# Designing a minibinder against a DUF1579 protein

The binder covers a face of β-strands on a DUF1579 domain-containing protein from Jeongeupia. This surface is rich in methionines and aromatic residues and is bordered by loops. The starting design is a helical minibinder of 85 residues.

Target sequence: MKTEVLQQHRWLQQLLGDWTFECEMQGPPDQTPEKSTGTESVRALGDVWVIGDGRSTMPDGDPCTMQITLGFNADTQRFTGSWVGSMMTHMWIYDGELDVGGRILTLSSTGPDCMNPGQTRVFHDVIEIIDADHRVMRSEAQDADGKWAPLMIARYTRKR

Starting binder: MTVAEFLAQFHKIARKYKKKSRKEQKKVRKALKKAGASKEEIKKALKKVRRKYLKKMVKELEKKFGPDFFNAMMKMGSLGVVGLD

Every structure and binding outcome here comes from computation, not measurement. Each step makes replacements in the incumbent, the best binder so far, and is compared with it.

## Helices 1 and 3 and the binder's tail

Step 1 combines R15->Y and G77->D. Binder R15 hydrogen-bonds to target Q31, while G77 grazes target C23 and M152. The pair is predicted to underperform the incumbent and is dropped. No reliable pose emerges. A lost hydrogen bond or a charge beside nonpolar residues could be responsible.

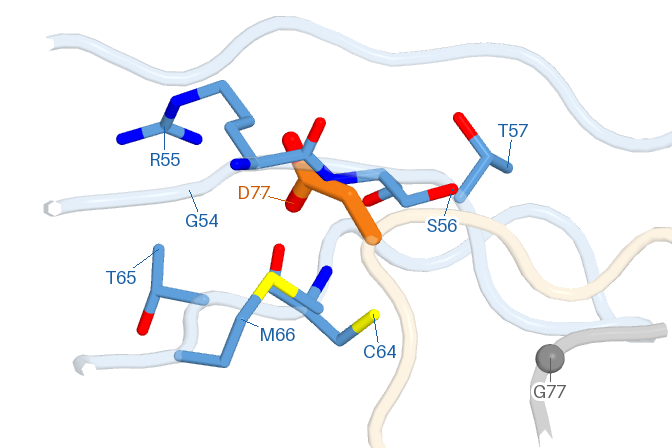
G77->D overlaid on the earlier pose near target S56, C64 and M66, with the old residue gray, the new one orange and target residues blue. Only one of the repeated predictions is pictured each time, with dashes for its possible hydrogen bonds; some don't hold up in repeat predictions, and the text doesn't count them.

Step 2 tries G83->K in the tail, where glycine brushes target E34. Swap in lysine and the design is expected to bind like the incumbent, which stays. K83 lies against E34 without a salt bridge, and binder L7 loses contact with target L151.

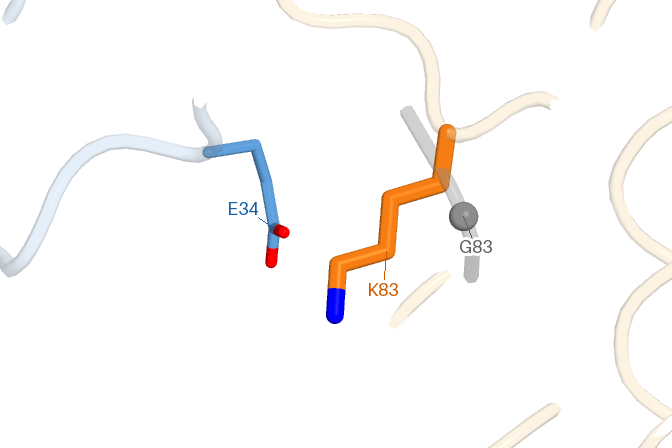
G83->K beside target E34.

Step 3 tests V82->F, at a residue that also skims target E34. Once it is made, the modelled interaction is preserved, and the incumbent stands. F82 finds no lasting contact, suggesting that this position contributes little.

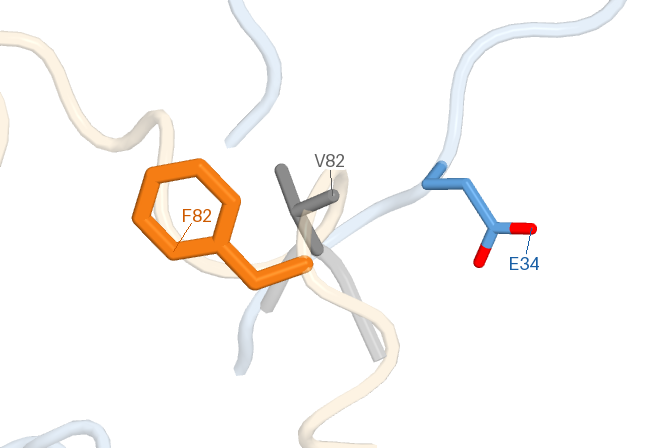
V82->F near target E34.

Step 4 pairs L7->A with M73->R. Binder L7 rests on target Q26 and L151, and M73 on target M25. The variant is predicted to underperform the incumbent by far and is discarded. Its pose is uncertain. Shrinking one hydrophobic side chain and charging another could each disrupt packing.

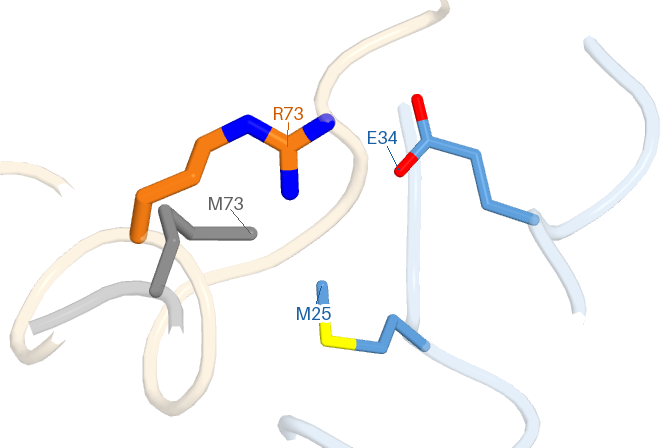
M73->R with target M25 and E34.

Step 5 tries L7->F, at the same leucine, with V81->K, where valine touches target K35 and S36. Swap these in and the result is a weaker predicted binder, also discarded. There is no dependable pose. The ring may crowd its site, or the lysine may repel K35.

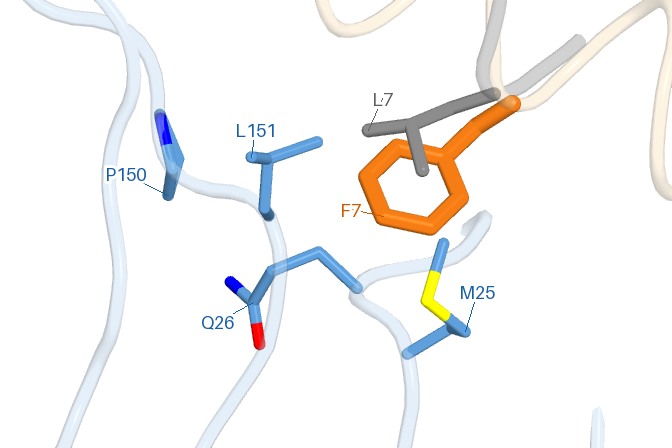
L7->F overlaid on the earlier pose among target M25, Q26, P150 and L151.

## Around target W92 and C114

Step 6 makes A72->V in helix 3, where alanine touches target C114. With this replacement, the predicted interaction is strengthened, and the variant becomes the incumbent. V72 keeps C114 and also reaches target W92 and P112. Its extra methyl groups probably fill nonpolar space that alanine leaves open.

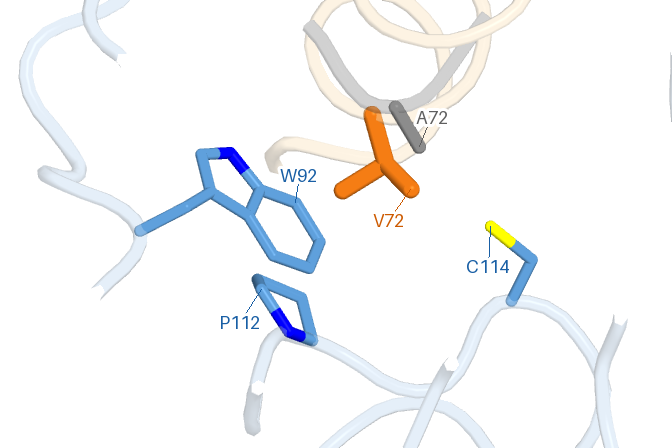
A72->V among target W92, P112 and C114.

Step 7 tests F6->R, changing a ring that lies on target C114 and M115. In the prediction it matches the incumbent and is not kept. R6 retains only M115, perhaps through the hydrocarbon part of its side chain, so the ring seems dispensable.

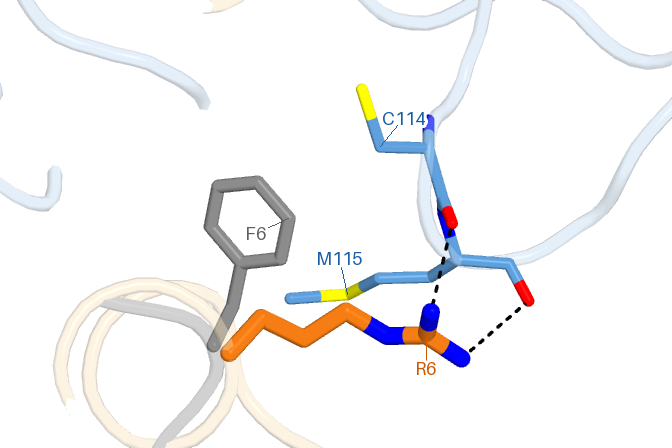
F6->R beside target C114 and M115.

Step 8 tries N71->D, where asparagine leans on target M88. Swap in aspartate and the design becomes a stronger predicted binder and the new incumbent. D71 meets target H90 and makes a backbone hydrogen bond with W92. The two side chains are similar in size, so the negative charge may be what helps.

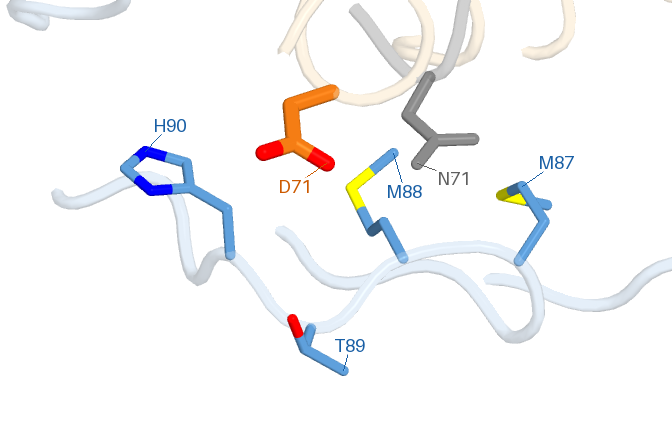
N71->D beside target M87, M88, T89 and H90.

## Helices 1 and 3 along the sheet and its loops

Step 9 makes H11->F. Binder H11 hydrogen-bonds to the backbone of target Q26 and sits against G27 and P28. Once it is replaced, the modelled interaction is severely undermined, so histidine stays. The variant has no trustworthy pose. Phenylalanine supplies a ring but cannot make the hydrogen bond, the likely cause.

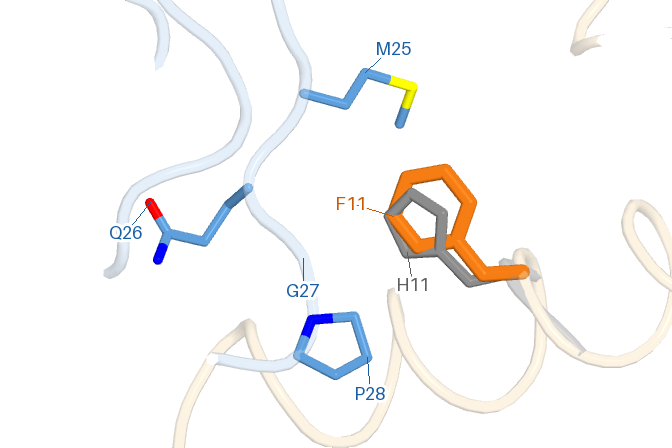
H11->F overlaid on the earlier pose along target M25, Q26, G27 and P28.

Step 10 combines T2->S and L79->I. Binder T2 only grazes target M115 and D143, and L79 only grazes P59. Together they are predicted to fall far short of the incumbent and are dropped. No clear pose forms, and such faint contacts do not explain the loss.

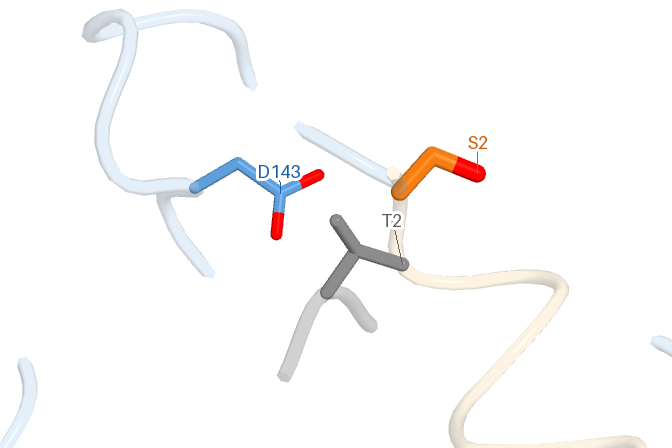
T2->S overlaid on the earlier pose near target D143.

Step 11 tries D71->E, lengthening the aspartate that contacts target H90 and W92. Swap in glutamate and expected binding resembles that of the incumbent, so D71 remains. E71 gives up both contacts and touches target M88, as asparagine does. This suggests that the charge matters more than those particular contacts.

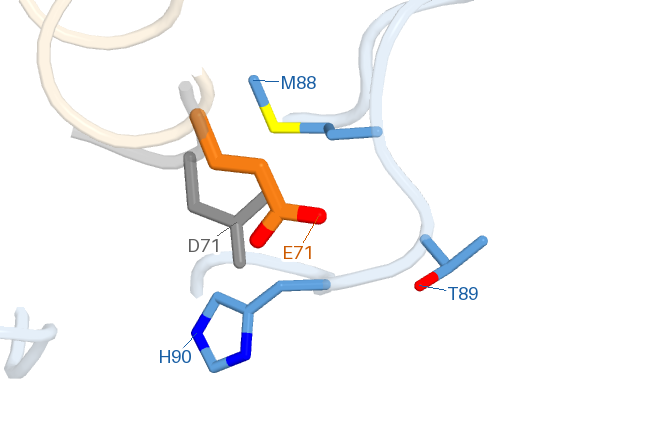
D71->E beside target M88, T89 and H90.

Step 12 pairs F69->Y with K75->D. Binder F69 touches target C114, while K75 lies on target W83 and W92 and forms a salt bridge with D125. Once both are made, the predicted interaction is badly undermined, and neither is kept. The pose is unresolved. Reversing the charge opposite D125 is the natural suspect, although the tyrosine may contribute.

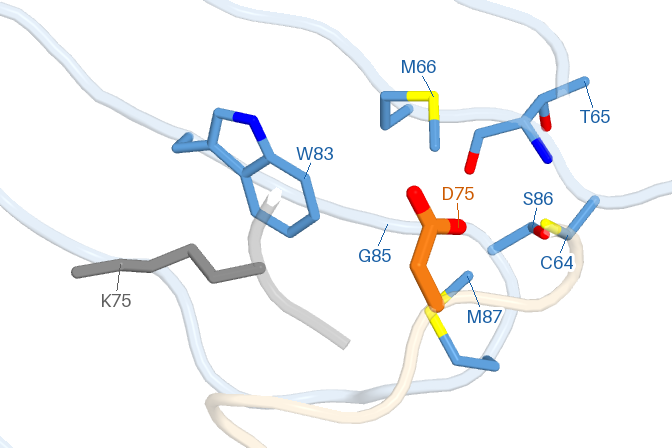
K75->D overlaid on the earlier pose near target M66, W83 and M87.

## Helix 2 and the surface around target D60

Step 13 tests R50->Y, where arginine touches target D60 and hydrogen-bonds to its backbone. It is predicted to underperform the incumbent, so arginine stays. Y50 rests on target P59 and D60 without that bond. Binder L54 loses contact with both, and L84 loses its backbone hydrogen bond to P59. Tyrosine apparently unsettles this whole edge.

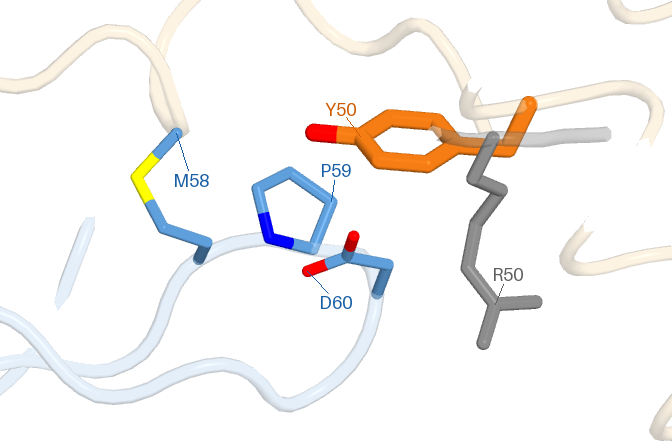
R50->Y beside target M58, P59 and D60.

Step 14 makes R51->Y, at an arginine that forms salt bridges with target D60 and D62. Swap in tyrosine and the design is a much weaker predicted binder, so it is set aside. Y51 has no stable contact, and the hydrogen bonds from binder R50 and L84 disappear. The acidic pair probably needs a positive partner here.

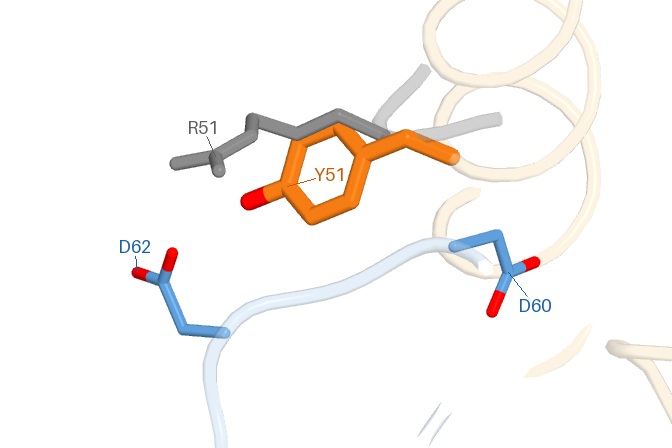
R51->Y with target D60 and D62.

Step 15 combines V3->I and L54->F. Binder V3 nestles among target M115, A141, D143, A149 and L151, and L54 covers target P59 and D60. With both made, the computed interaction is preserved, and the incumbent remains. I3 loses L151 but keeps the backbone hydrogen bond with D143, while F54 adds target M58. The extra bulk seems tolerated, unless the two effects cancel.

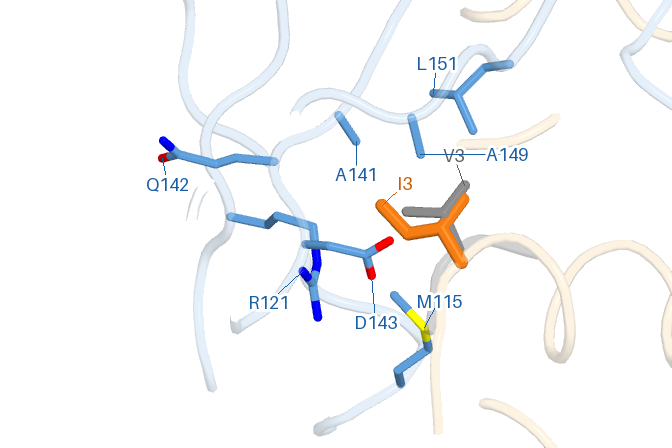
V3->I among target M115, A141, D143, A149 and L151.

## The sheet beneath helices 1 and 3

Step 16 pairs F10->I with D71->N. Binder F10 rests on target M25, and D71 contacts target H90 and W92. The variant is predicted to underperform the incumbent by a wide margin and is dropped. I10 still touches M25, N71 returns to target M88, and binder V72 loses target W92 and F123. Undoing step 8 likely costs something, but the share due to isoleucine is unknown.

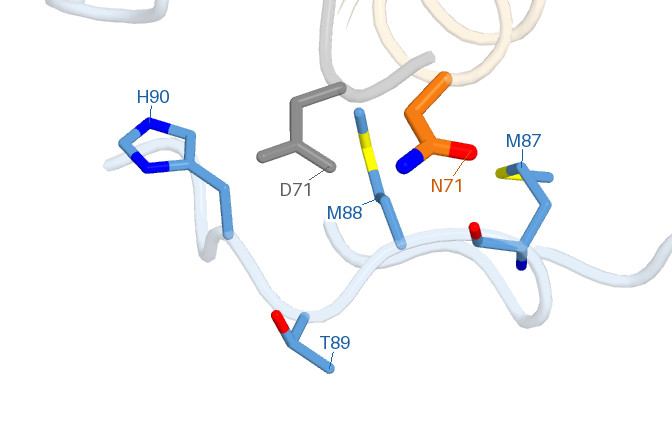
D71->N beside target M87, M88, T89 and H90.

Step 17 combines F69->V, at the ring touching target C114, with L79->W, at the leucine skimming target P59. Swap these in and the design becomes a stronger predicted binder and the incumbent. V69 keeps C114, while W79 settles onto target F21, C23 and M152. The large indole plausibly covers a hydrophobic patch beyond leucine's reach, though neither replacement is tested alone.

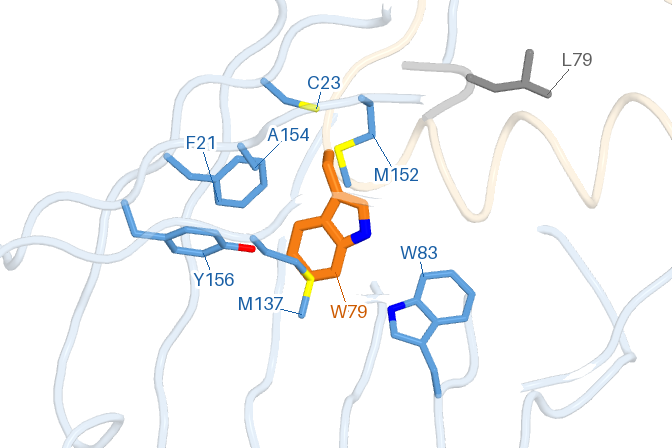
L79->W near target F21, C23 and M152, with the old binder overlaid on the new pose.

## The whole interface

The best design carries F69->V, N71->D, A72->V and L79->W. It is predicted to bind far better than the start, and its interface is modelled with confidence.

Final binder: MTVAEFLAQFHKIARKYKKKSRKEQKKVRKALKKAGASKEEIKKALKKVRRKYLKKMVKELEKKFGPDVFDVMMKMGSWGVVGLD

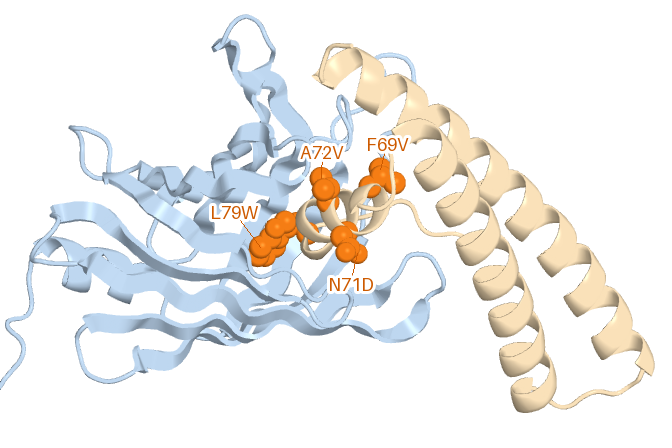
The final complex, with the target pale blue, the binder pale orange and the side chains that differ from the start as orange spheres.

The predictions favor a largely hydrophobic helix 3 on the sheet: valine at binder position 72 against target W92, P112 and C114, and tryptophan at 79, tested together with valine at 69, against F21, C23 and M152. Position 71 does best with an acidic side chain, although the final model places D71 on target M88 rather than H90.

They also favor keeping the polar anchors: binder H11 for the backbone of target Q26, R50 and R51 for the loop bearing D60 and D62, and probably K75 for D125. Binder L7, F10 and M73 around target M25 are prudent to keep, though they are changed only in paired steps. Positions 6, 82 and 83 appear tolerant. The clearest thing to avoid is trading the hydrogen bonds or salt bridges at 11, 50 and 51 for the aromatic side chains tried here.